# Fitting a nanobody to a Pandoraea DUF3168 protein

A glutamate sits on a loop of this target, a DUF3168 domain-containing protein from Pandoraea, placing a negative charge beside a helix face rich in glycine and alanine. The binder that covers this site is a nanobody.

Target: MIEPLITGALAGIASGRVFNATAPANAQRPYAIFQKVGGQDASSLDGLAERMNARVQFVVWANTAKEAATVMRQVMVSLCGDELKGVPVGAPVGLHEPDTDWYGERLDISFWFTP

Starting nanobody: EVQLVESGGGLVQPGGSLRLSCAASGFTFKDLDWIHWVRRAPGKGEELVARIFLKYGFTYYADSVKGRFTISADISKNTAYLQMNSLRVEDTAVYYCARVAVYKDSSGNWIPEIHWGQGTLVTVSS

Numbering runs sequentially along each chain, without an antibody scheme. Nothing here is measured in a lab: every structure and outcome is a computed prediction.

The glutamate is target E83, and it starts out in a salt bridge with binder R51. The nanobody's CDR1 and CDR3 loops lie against the target helix spanning E3 to A11. Each candidate makes one or more substitutions in the best design so far.

## The helix face

Problem: Binder V102, in CDR3, rests against target P4 and T7. True or false: with V102I, the nanobody is predicted to bind less well than the starting design.

Solution: True, it is predicted to bind far less well, and no reliable pose emerges. Isoleucine adds just one carbon, so space against the helix may be tight. The starting design stays.

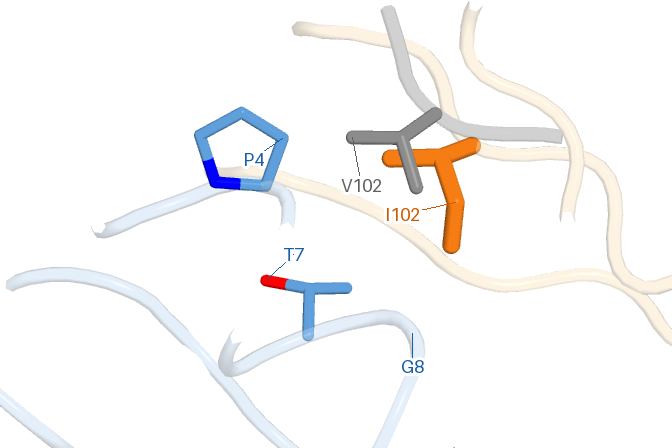
V102I beside target P4, T7 and G8, with the old side chain in gray, the new one in orange and target residues in blue. Dashes in these pictures mark polar contacts in a single prediction; a bond that most other predictions lack is treated as absent in the text.

Problem: Binder W34, in CDR1, covers target L5, G8 and A9. Does W34E disrupt the modelled association?

Solution: Yes, predicted association is severely disrupted, and the nanobody has no convincing placement. Glutamate probably suits this nonpolar patch poorly, and it brings a like charge near target E83.

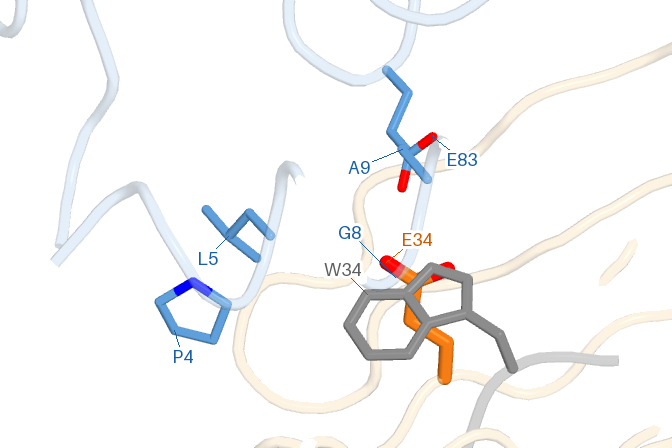
W34E beside target P4, L5, G8, A9 and E83.

Problem: Binder T59, in CDR2, grazes target E83, while P112, in CDR3, leans on target T7. Is the candidate with T59Y and P112V worth pursuing for binding?

Solution: No, it is expected to bind much worse, and its pose is uncertain. Losing proline could loosen CDR3, or tyrosine could crowd CDR2; this pair cannot separate the two.

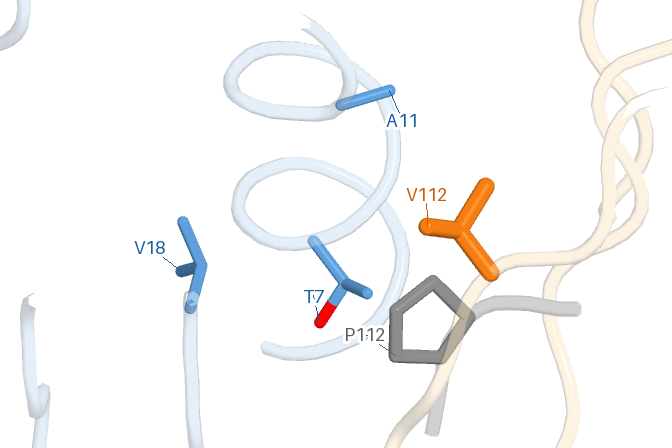
P112V beside target T7, A11 and V18.

## Between the helix and the acidic loop

Problem: Binder W34 lies over target L5, G8 and A9, and F53, in CDR2, only just reaches target E83. What do W34H and F53Y do to the strength of the complex?

Solution: They are predicted to strengthen it, and this becomes the best design so far. H34 keeps contact with target G8 and A9 and adds a hydrogen bond to E83. Y53 settles against target E83 and L5, which position 34 no longer covers. The two seem to share the work of matching a partly polar, partly nonpolar surface, though neither can take the credit alone.

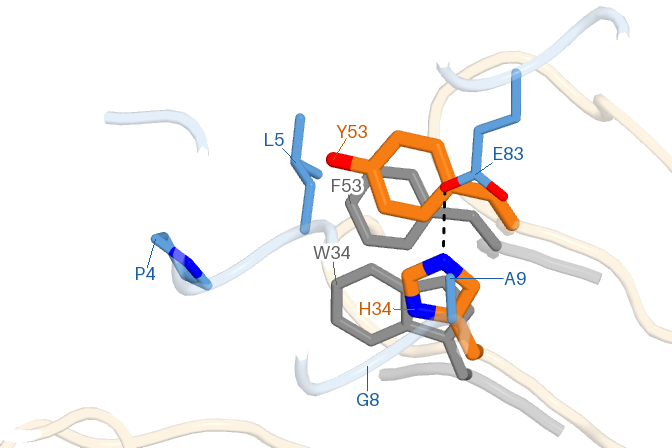
W34H and F53Y beside target P4, L5, G8, A9 and E83.

Problem: Binder F58, in CDR2, now sits against target D82 and E83, and N109, in CDR3, brushes target N20 and A21. Quick question: do F58V and N109S improve predicted binding?

Solution: Yes, predicted binding goes up, and both are carried forward. V58 touches the same acidic pair, while S109 makes a hydrogen bond to the backbone of target N20. The gain could come from that bond, from less nonpolar bulk beside the charges, or from both.

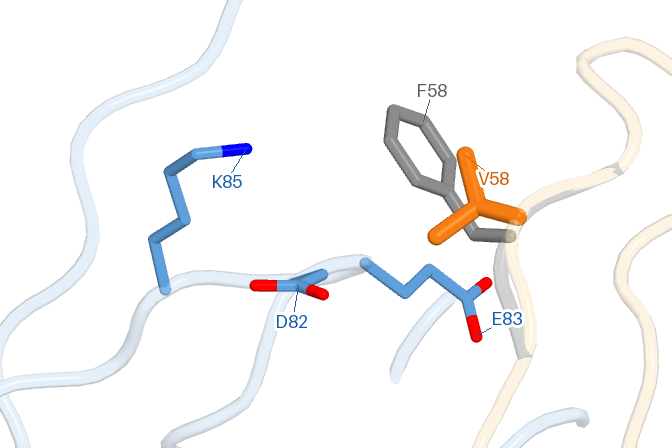
F58V beside target D82, E83 and K85.

Problem: Binder Y53 spans target L5 and E83. Is Y53R harmful or helpful to the complex?

Solution: Harmful, by the prediction, so tyrosine stays. R53 keeps both contacts and adds a salt bridge to target E83, and binder W110 picks up target M1. These contacts do not explain the decline. Perhaps a second arginine is unwelcome where binder R51 already pairs with the glutamate.

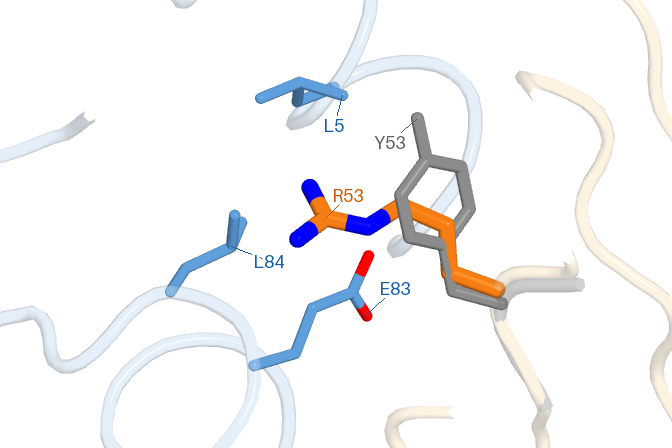
Y53R beside target L5, E83 and L84.

## CDR3 and CDR1 along the helix

Problem: Binder V102 meets target P4 and T7. W110, also in CDR3, lies on target E3 and P4 and forms a backbone hydrogen bond with N20. True or false: with V102K and W110M, predicted binding falls below that of the best design so far.

Solution: True, predicted binding falls far below it, with no dependable pose. A long, charged lysine may not fit the valine's space, and methionine lacks tryptophan's broad, flat surface. Either could be responsible.

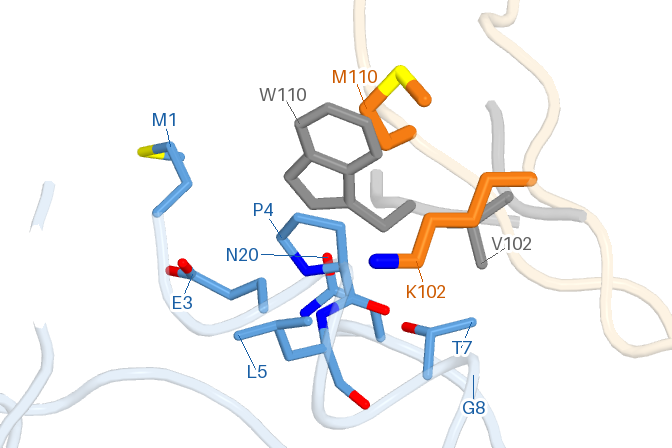
W110M and V102K, overlaid on the earlier design's pose, with target M1, E3, P4, L5, T7, G8 and N20.

Problem: Binder H34 touches target G8 and A9 and hydrogen-bonds to E83, while W110 engages target E3, P4 and N20. Do H34V and W110N disrupt association?

Solution: Yes, computed association is badly disrupted, leaving the pose unresolved. Both substitutions replace a ring with something smaller, plausibly thinning the contact along the helix, and valine's side chain cannot hydrogen-bond.

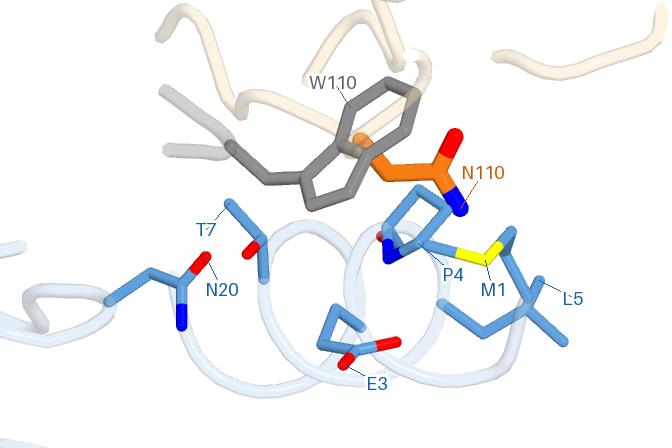
W110N, overlaid on the earlier design's pose, with target M1, E3, P4, L5, T7 and N20.

Problem: Binder H34 links target G8 and A9 on the helix to E83 on the loop. Is the H34F candidate worth pursuing for binding?

Solution: No, it is predicted to bind far worse. F34 covers target L5, G8 and A9, as tryptophan does in the starting design, but gives up E83. Other contacts go too: binder Y53 against target E83, binder H36 against target G12, and binder E46's hydrogen bond to the target S15 backbone. This single substitution suggests that histidine's polar nitrogens supply something a plain aromatic ring cannot.

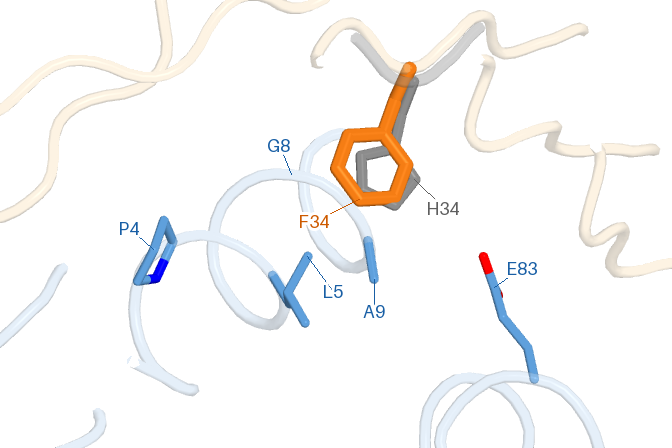
H34F beside target P4, L5, G8, A9 and E83.

## The CDR2 arginine and the CDR3 valines

Problem: Besides pairing with target E83, binder R51 hydrogen-bonds to the backbones of target A9 and S78 and to the S78 side chain. Binder V102 rests on target P4 and T7. What do R51S and V102A do to the strength of the complex?

Solution: They greatly weaken it in the prediction, and no trustworthy pose remains. Serine is probably too short to reach the arginine's partners, and alanine may leave a gap at the helix.

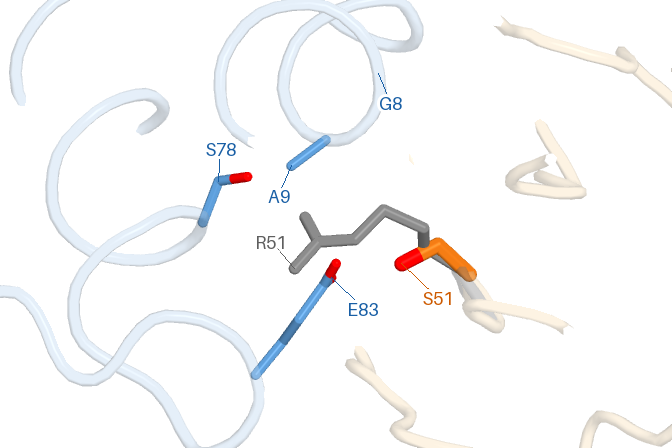
R51S, overlaid on the earlier design's pose, with target G8, A9, S78 and E83.

Problem: Binder R51 ties together target A9, S78 and E83, and Y53 contacts target L5 and E83. Quick question: do R51K and Y53A raise predicted binding?

Solution: No, modelled binding is much worse. The pose shifts, with K51 merely skimming target A9 and A53 retaining only E83. Binder L32 now meets target P4 and L5, and binder K55 meets L5 too. However, binder H34 and H36 come off target A9, and H36 loses its bond to the G8 backbone. Lysine's charge apparently cannot replace arginine's branched set of hydrogen bond donors, though the missing tyrosine may contribute.

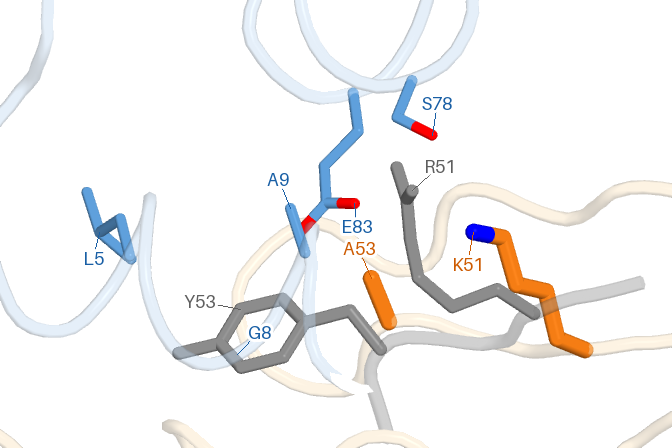
R51K and Y53A beside target L5, G8, A9, S78 and E83.

Problem: In CDR3, binder V100 sits on target A11, and V102 on target P4 and T7. Are V100L and V102S harmful or helpful to the complex?

Solution: They are predicted to be very harmful, and the nanobody cannot be placed with confidence. Leucine may be too long for its spot, or serine too small and polar beside the target's proline.

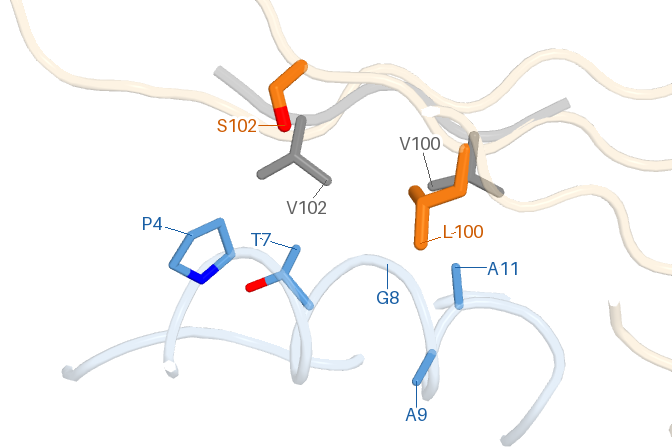
V102S and V100L, overlaid on the earlier design's pose, with target P4, T7, G8, A9 and A11.

Problem: Binder R51 bonds with target A9, S78 and E83, while V100 touches target A11. True or false: with R51I and V100I, the nanobody is expected to bind less well than the best design so far.

Solution: True, it is expected to bind far less well, with no clear pose. Isoleucine can make none of the arginine's polar contacts, a likely cause, although the effect of V100I alone is unknown.

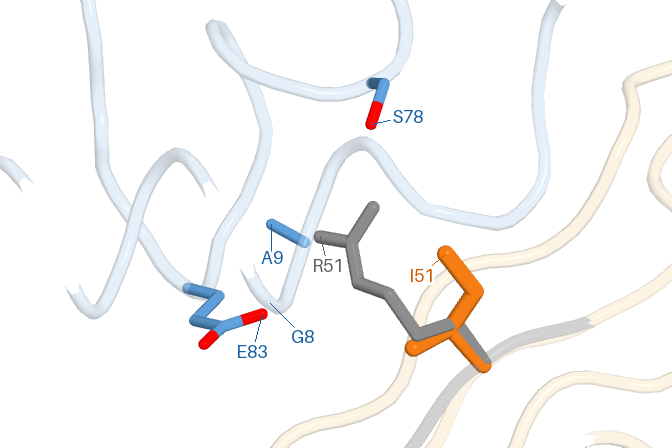
R51I, overlaid on the earlier design's pose, with target G8, A9, S78 and E83.

## Around the target's loops and the CDR3 flank

Problem: Binder V58 lies against target D82 and E83, and S109 hydrogen-bonds to the target N20 backbone. Do V58I and S109I disrupt association?

Solution: Yes, predicted association is weaker. I58 keeps the valine's contacts. I109 touches target N20 without the hydrogen bond, and binder W110 loses its own backbone bond to N20. That points toward position 109, without clearing position 58.

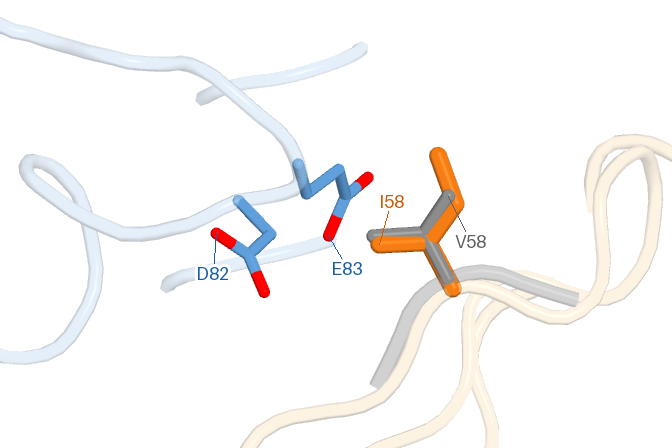
V58I beside target D82 and E83.

Problem: Binder H34 contacts target G8, A9 and E83, and V58 borders target D82 and E83. Is the candidate with H34R and V58E worth pursuing for binding?

Solution: No, computed binding is far worse, and the pose is unreliable. Arginine may be too long for the histidine's space, and a glutamate next to two acidic residues invites repulsion.

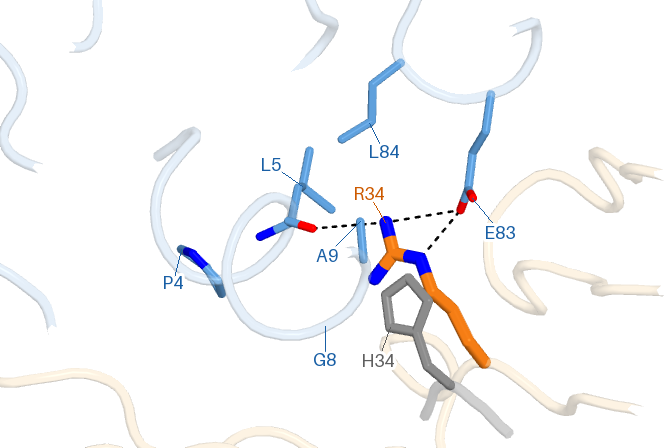
H34R beside target P4, L5, G8, A9, E83 and L84.

Problem: Binder I111, in CDR3, makes only glancing contact with target T7. What does I111T do to the strength of the complex?

Solution: It strengthens the modelled complex and joins the best design so far. T111 itself still hardly reaches the target, but its neighbours gain. Binder S109 now rests on target N20, and W110 adds contact with target M1 and a backbone hydrogen bond to T7. The benefit looks indirect, as if a smaller, more polar residue lets the loop sit closer.

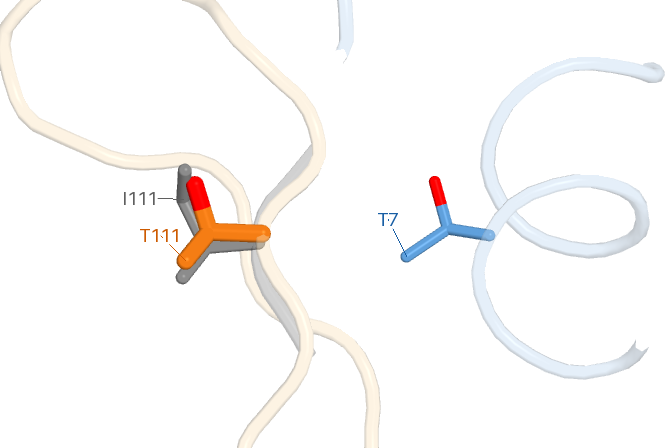
I111T beside target T7.

Problem: Binder R51 connects target A9, S78 and E83, next to Y53 on target L5 and E83. Quick question: do R51L and Y53F improve predicted binding?

Solution: No, predicted binding drops sharply, with no credible pose, and neither substitution is kept. Leucine's lack of charge and side-chain hydrogen bonds is the likelier cause, but removing the tyrosine hydroxyl could also matter.

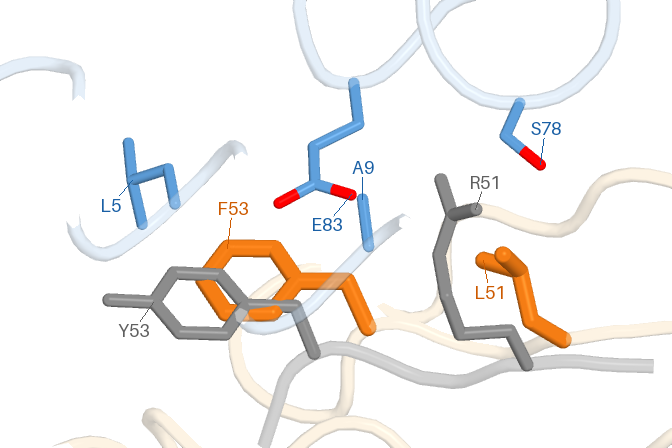
R51L and Y53F beside target L5, A9, S78 and E83.

## The whole interface

The best design overall carries W34H, F53Y, F58V, N109S and I111T. It ranks far above the starting nanobody, and its interface is predicted with confidence.

Final nanobody: EVQLVESGGGLVQPGGSLRLSCAASGFTFKDLDHIHWVRRAPGKGEELVARIYLKYGVTYYADSVKGRFTISADISKNTAYLQMNSLRVEDTAVYYCARVAVYKDSSGSWTPEIHWGQGTLVTVSS

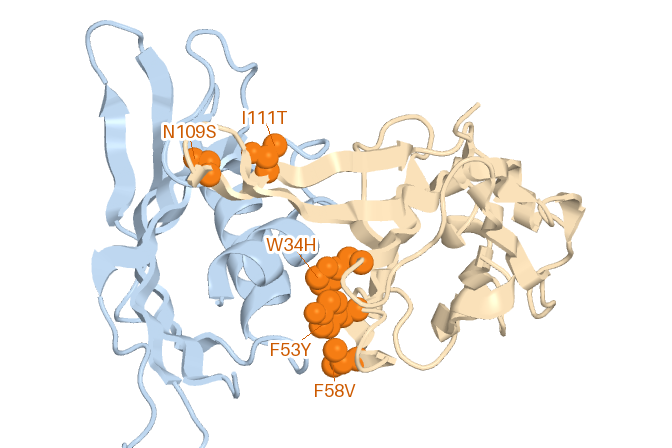
The final complex, with the target in pale blue, the binder in pale orange and side chains that differ from the start as orange spheres.

Around target E83, the predictions favor a particular set of binder partners: arginine at 51 for the salt bridge and the bonds to target A9 and S78, histidine at 34 to link helix and loop, and tyrosine at 53 to reach target L5. Positive charge alone does not seem enough, since arginine at 53 ranks lower despite its salt bridge.

Along the helix, they favor compact nonpolar binder residues, V100, V102 and P112, with the broad ring of W110 at the helix's start. The evidence is most direct at 102, where even isoleucine is costly; the others change only in pairs. Binder H36 and E46 add hydrogen bonds, to target G8 and G12 and to S15 respectively, but are never varied.

At the edges, the predictions favor modest side chains: valine at 58, serine at 109 for the target N20 backbone, and threonine at 111. They argue against glutamate or phenylalanine at 34 and extra bulk at 102, and every candidate that gives up binder R51 or W110 ranks far lower.